User: The target is a glycan binding protein Y3-like domain-containing protein from leotiomyceta. Its site spans a helix, strands and loops, mixing aromatic rings with charged and polar groups. How can a nanobody cover the greasy parts while giving the polar ones partners to replace water?

Target: MKTTTILATLAVVLGASIDGVTATCFRSGDIFQDKGNARWHVERACKGYDNQQGFFQGTFAAGESKYTCVQGSTTQKYDITVRNENTNAAIDLNDDDCVLRLHNEINGCDHGGDSTVSGWRFIVDPNNGIC

Starting nanobody: QVQLQESGGGLVQPGGSLRLSCAASGSISGIPMMGWYRQAPGKQREPVAISFTDGYIDYAEPVKGRFTISRDNAQNKVYLQMNSLKPEDTAVYYCWLQSYRDVYNSWGQGTQVTVSS

Computed backbone of the complex, before any changes:
């Protein structure tokens, strides 16, 4: 039951520099308890940590969706999804772009967001409960 | 994949204490999230305490001030010190970890804690 909001900035819409971009916040549902904590987990999932590869690092097959659930607190989880929207090619996701785009779903969206930008879909959704 | 094994459960009277131990089959120093869940009869599994690698710890409200989680990275163990135990703490306690590398959690087999007069 989440409602979509379109954000119009550098990532956006209508004559903006990035073709095909739509930024969308959820309008309802759980609110991030701690945006800093959510950003901290995104950074590690995108860039790796302690010499370990992060979940979203590397190549996504054509049309591949990767999903993970992060237990952000004892009462809130983060459902995080990244999809390569190109159905014809495998594409490597740049680590800094992964961080930037998932961070935008946190920083710009109190209920989380689901945005498509430059052929990629990025979702961060805070939910009550456990993974 | 790291394997987890709990120990230290048992029967204890209200007001008593137990210390749960979780042995990991590999290094835990790089694991971003580790902790304890519990499942009481007829209820869903719930988080009790989560330890993050940056040193932050989050406790479920019913256990705050009574339970303490700790890590021993040198021994690859996680502990749960449970004080002032109540009948409502009766549950199977599971050691748990989550990493960003895989979509799944790793779970121990569980250890029974029974608080009864």
């Amino acid at each position: 039951m989440k409602t979509t909001t379109i954000l119009a900035t550098l990532a956006v819409v209508l004559g903006a520099s990035i073709d095909g971009v739509t930024a969308t916040c959820f309008r309802s549902g759980d609110i991030f308890q701690d945006k800093g904590n959510a950003r901290w987990h995104v950074e590690r999932a995108c860039k790796g940590y302690d010499n370990q590869q992060g979940f979203f690092q590397g190549t996504f097959a054509a049309g591949e969706s990767k999903y993970t659930c992060v237990q952000g607190s004892t009462t809130q989880k983060y459902d995080i999804t990244v999809r390569n929207e190109n159905t014809n090619a495998a594409i490597d996701l740049n680590d800094d772009d992964c961080v930037l785009r998932l961070h935008n779903e946190i920083n710009g969206c109190d209920h989380g967001g689901d945005s498509t930008v430059s052929g990629w879909r990025f979702i961060v959704d805070p939910n009550n409960g456990i993974c | 994949q790291v394997q987890l094994q709990e120990s230290g459960g048992g029967l204890v009277q209200p007001g008593g204490s137990l210390r749960l131990s979780c042995a990991a089959s590999g290094s835990i120093s790089g694991i971003p999230m580790m902790g304890w869940y519990r499942q009481a009869p007829g209820k869903q599994r719930e988080p009790v305490a989560i330890s993050f690698t940056d040193g932050y710890i989050d406790y479920a409200e019913p256990v705050k001030g009574r339970f303490t989680i700790s890590r021993d990275n040198a021994q690859n163990k996680v502990y749960l010190q449970m004080n002032s135990l109540k009948p409502e703490d009766t549950a199977v306690y599971y050691c748990w970890l989550q990493s960003y590398r895989d979509v799944y959690n790793s779970w121990g087999q569980g250890t029974q804690v029974t608080v009864s007069s």

Model: Comparing single substitutions offers clues. Every structure and outcome here is a computed prediction, with no assay behind it. Numbering runs sequentially along each chain, rather than by an antibody scheme.

User: The binder's Y100, in CDR3, hydrogen-bonds to the target's H41, packs against H41, R44, A45, Y49 and V70, and pairs backbones with F55. Does Y100I render the binder less effective?

Model: Yes, less effective in the prediction, with no reliable binding pose. Isoleucine is hydrophobic but probably cannot replace the ring's broad surface or the hydroxyl's hydrogen bonding.

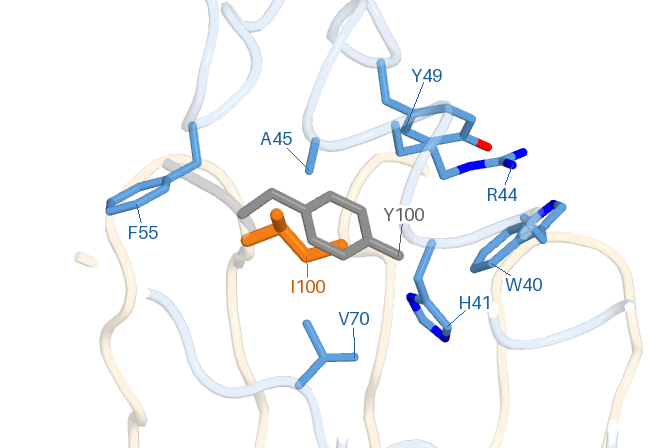
Y100I near the target's H41, R44 and Y49, with the old side chain gray, the new one orange and target residues blue. Only one of the repeated predictions is pictured each time, with dashes for its possible hydrogen bonds; the text goes by what most predictions agree on, which may be fewer bonds.

User: In which direction does Y100R, replacing that same tyrosine, push predicted binding?

Model: Downward, again without a dependable pose. Arginine has reach and can donate hydrogen bonds, but it may fit poorly and bring positive charge too near the target's R44. The starting design stays.

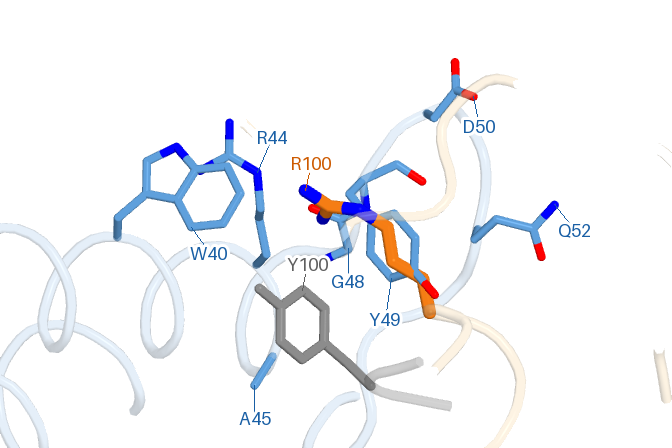
Y100R laid onto the earlier pose, near the target's R44, Y49 and D50.

User: The binder's D54, in CDR2, rests against the target's W40. What's the binding outcome of D54K?

Model: No meaningful shift is predicted, so D54 stays. Lysine also rests on W40, and the binder's I50 picks up the target's S73. Since reversing the charge matters so little, this contact probably doesn't depend on it.

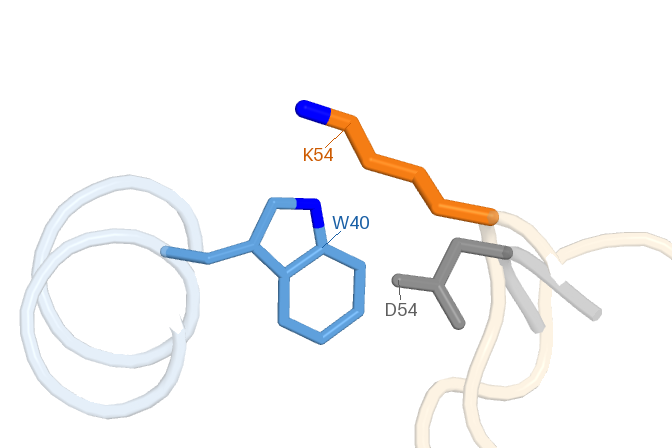
D54K beside the target's W40.

User: Next door, the binder's T53 only grazes the target's W40. Does the T53D variant hold on as well as before?

Model: Yes, and even better, by prediction. D53 forms a salt bridge with the target's R44, and both hydrogen-bonds to and packs against Y49. The binder's I50 also meets S73. The gain likely comes from giving R44 an oppositely charged partner. This becomes the best design so far.

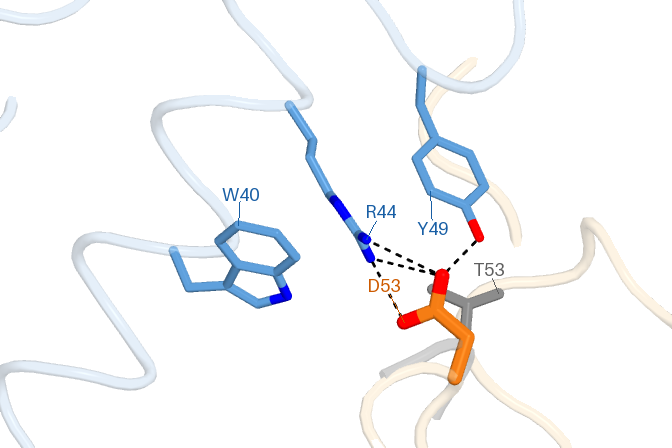
T53D with the target's W40, R44 and Y49.

User: The binder's R101, in CDR3, brushes the target's Q52, Q53 and F55. Would R101Y be preferred over the best design so far?

Model: No, the reference is predicted to bind far better, and the variant finds no convincing pose. Such faint contacts don't explain so large a loss. Perhaps this spot favors a flexible, positive side chain over a rigid ring.

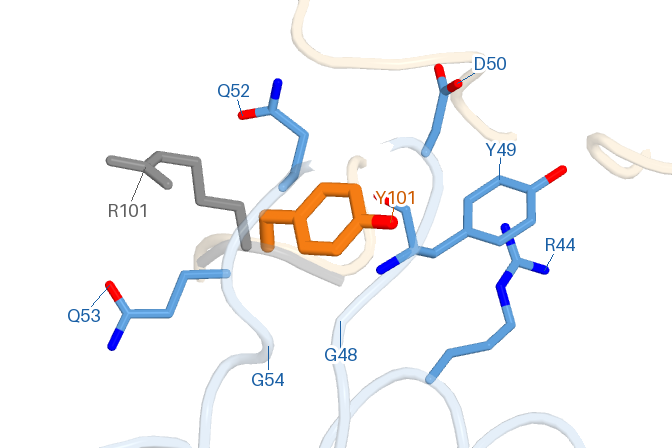
R101Y near the target's D50, Q52 and Q53.

User: With D53 present, the binder's Y100 still bonds to the target's H41 and F55 and packs against H41, R44 and Y49. Does Y100H make the binder less effective?

Model: Yes, far less in the prediction, and the pose becomes uncertain. Histidine keeps an aromatic ring, but a smaller, more polar one that probably cannot span the same surface.

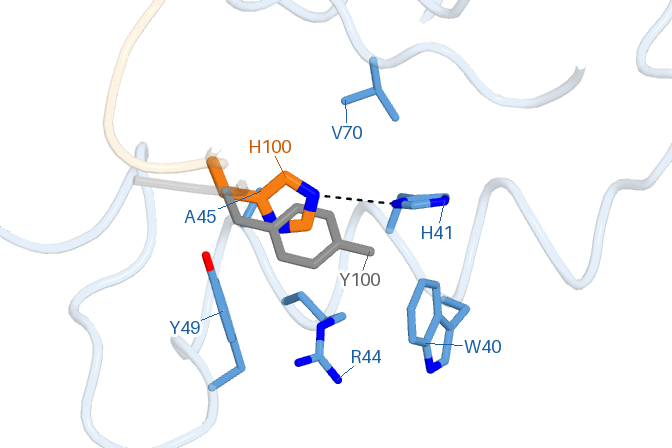
Y100H among the target's H41, R44, A45 and Y49.

User: The binder's F52, in CDR2, lies against the target's H41 and G72. Which way does F52Y push binding?

Model: Upward, as modelled. Y52 keeps the H41 packing and hydrogen-bonds to the backbone of Q71, G72 and S73. The added hydroxyl plausibly satisfies backbone groups that phenylalanine could not.

Other contacts shift too. The binder's M33 reaches Q71, and Y100 gains bonds to R44 and the T68 backbone. Y100 and V103 let go of F55, and I50 leaves S73. The best design so far now carries T53D and F52Y.

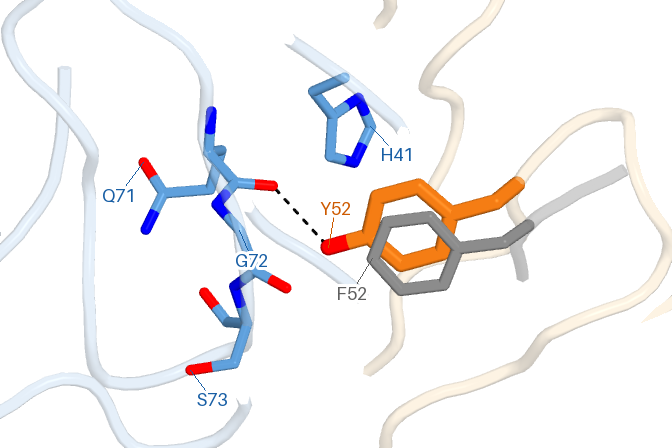
F52Y with the target's H41, Q71, G72 and S73.

User: Here the binder's Y100 bonds to the target's H41, R44 and T68 and packs against H41, R44, Y49 and V70. What's the outcome of Y100H in this setting?

Model: A large predicted reduction, with no trustworthy pose. The new bonds at Y52 apparently cannot make up for a smaller ring at 100.

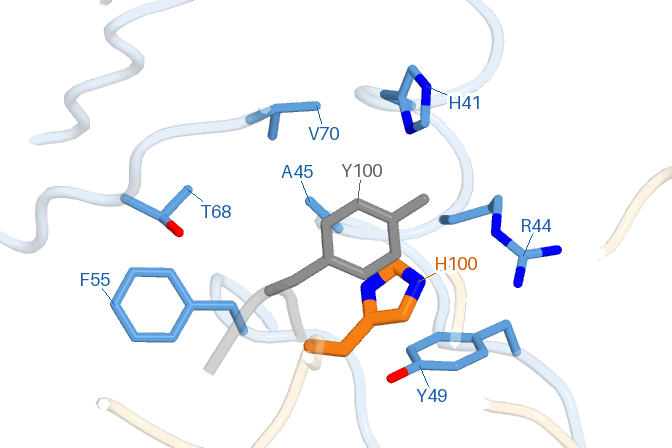
Y100H laid onto the earlier pose, near the target's H41, R44, Y49 and T68.

User: The binder's R101 now packs against the target's F55. With R101Y, does the design hold on as well as before?

Model: No, it is predicted to hold far less well, and its placement is unresolved. A neighboring phenylalanine might seem to invite another ring, but arginine's charge or flexibility seems to matter more.

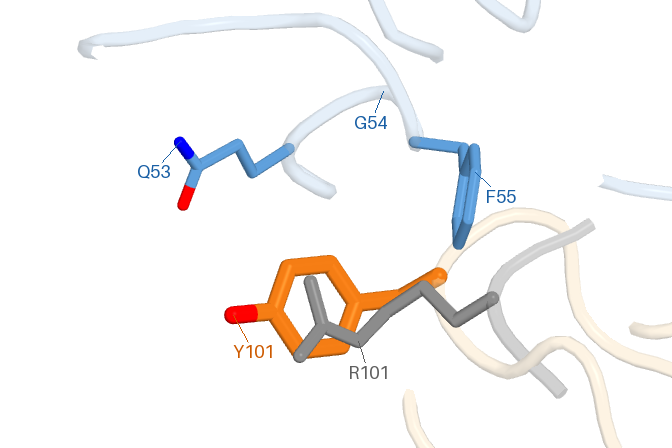
R101Y beside the target's Q53, G54 and F55.

User: The binder's G30, in CDR1, barely reaches the target's Y49, D50 and Q52. Would G30S be preferred over the best design so far?

Model: Yes, it is predicted to bind better. S30 hydrogen-bonds to the target's D50, and a small hydroxyl donor suits that carboxylate. The binder's Y100 and V103 regain F55 and R101 settles against Q52, while Y100 gives up its bonds to R44 and T68 and M33 leaves Q71. The gain may reflect this rearrangement as well as the new bond. G30S is carried forward with T53D and F52Y.

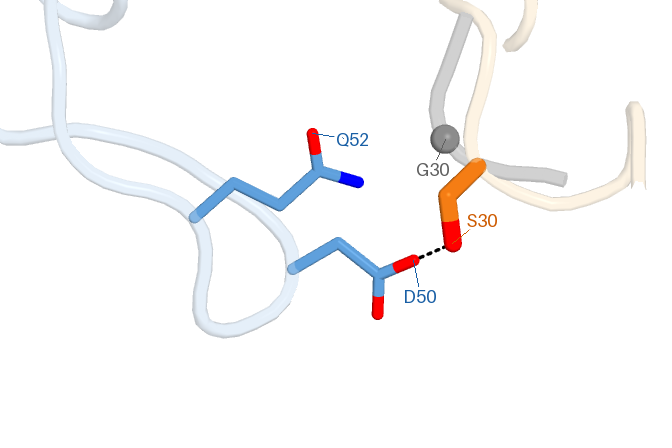
G30S beside the target's D50 and Q52.

User: Now the binder's R101 hydrogen-bonds to the target's Q52 and packs against it. Does R101Y leave this design less effective?

Model: Yes, predicted binding falls, though less steeply than before. Y101 loses Q52 and only skims Q53 and F55. Again the ring seems a poor stand-in for a flexible, charged chain.

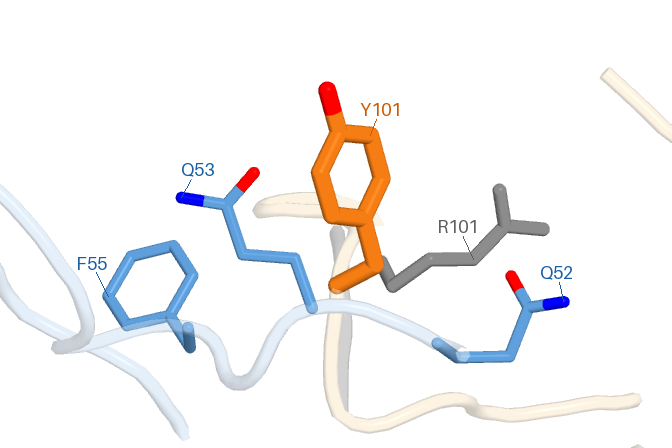
R101Y with the target's Q52, Q53 and F55.

User: The binder's D102, in CDR3, lightly touches the target's F55 and T68. In which direction does D102N move binding?

Model: Downward in the prediction, so D102 stays. Asparagine makes the same faint contacts, which leaves the loss unexplained. The negative charge might help shape the binder's own loop, but that is conjecture.

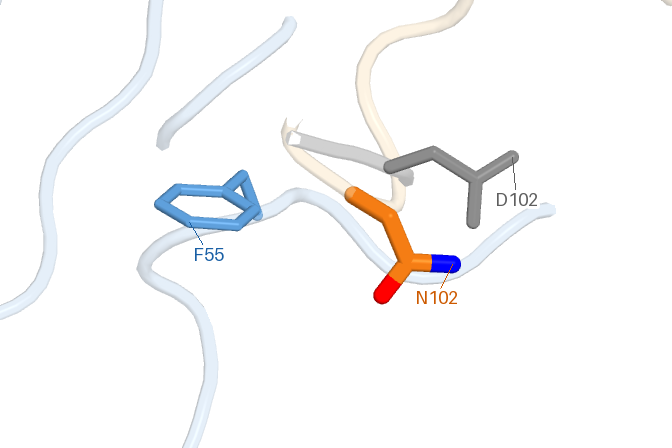
D102N near the target's F55.

User: With S30 in place, the binder's Y100 bonds to the target's H41 and F55 and packs against H41, R44, A45 and Y49. What does Y100H do to binding here?

Model: It brings a large predicted reduction, and no credible pose emerges. The same result in each setting suggests that tyrosine's size and hydroxyl are central to this interface.

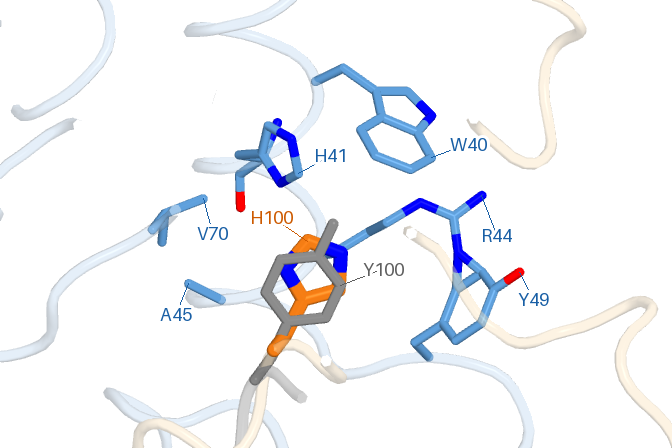
Y100H amid the target's H41, R44, A45 and Y49.

User: The binder's D58, in CDR2, packs against the target's S73 and T74 and hydrogen-bonds to both the side chain and backbone of T74. Does D58F hold on as well?

Model: No, far less well by prediction, with no well-defined pose. Phenylalanine's side chain cannot accept those bonds, and its bulk may crowd this polar spot.

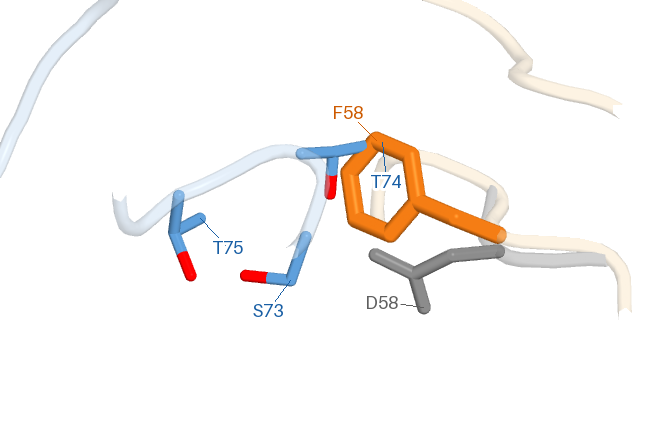
D58F laid onto the earlier pose, beside the target's S73, T74 and T75.

User: Back at the binder's R101, bonded to the target's Q52, would R101K be preferred over the best design so far?

Model: No, neither is predicted to bind better, so R101 stays. K101 only brushes Q52, Q53 and F55, suggesting that the Q52 bond is dispensable. What lysine shares with arginine, and tyrosine lacks, is a flexible chain ending in positive charge.

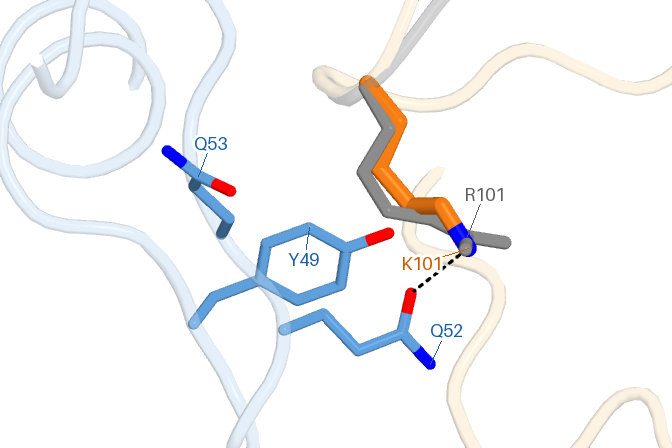
R101K near the target's Y49, Q52 and Q53.

User: The binder's P32, in CDR1, sits against the target's Y49. Does P32D make the binder less effective?

Model: Yes, much less in the prediction, and the pose is no longer reliable. Aspartate puts charge where a nonpolar ring met Y49, and losing proline may also loosen the loop. This substitution cannot separate those explanations.

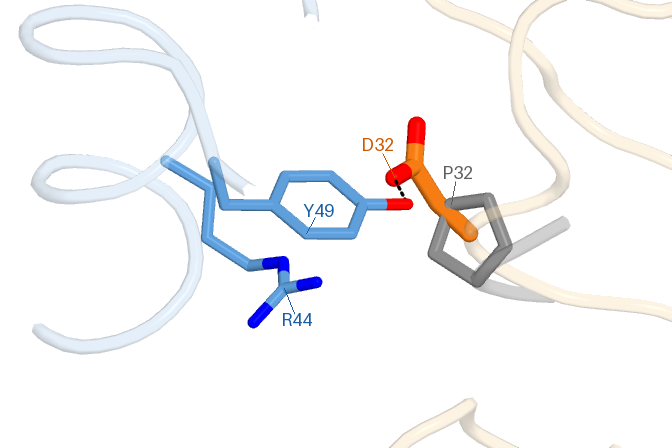
P32D near the target's R44 and Y49.

User: Which design comes out best overall?

Model: The one combining G30S, F52Y and T53D. It has a confidently modelled interface and is predicted to bind far better than the start.

Final nanobody: QVQLQESGGGLVQPGGSLRLSCAASGSISSIPMMGWYRQAPGKQREPVAISYDDGYIDYAEPVKGRFTISRDNAQNKVYLQMNSLKPEDTAVYYCWLQSYRDVYNSWGQGTQVTVSS

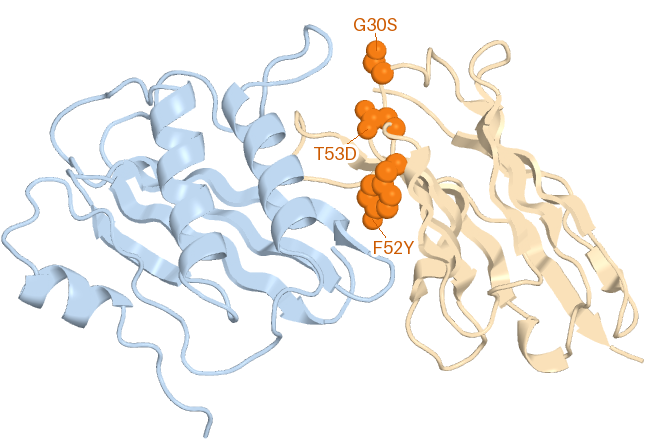
The whole final complex, with the target pale blue, the binder pale orange and side chains that differ from the start as orange spheres.

User: So what does this target want from a binder?

Model: The predictions favor keeping the binder's Y100 against the target's H41, R44, A45 and Y49, P32 against Y49, and D58 bonded to T74. The binder's M33, Y37, P47, I50, W96, Q98 and V103 also make contact, but their importance is untested.

Around that core, the predictions reward modest polar additions with a specific partner: aspartate at 53 for the target's R44, tyrosine at 52 for the Q71 to S73 backbone, and serine at 30 for D50. Position 54 tolerates aspartate or lysine, and 101 arginine or lysine.

They disfavor isoleucine, arginine or histidine at 100, tyrosine at 101, phenylalanine at 58, aspartate at 32 and asparagine at 102.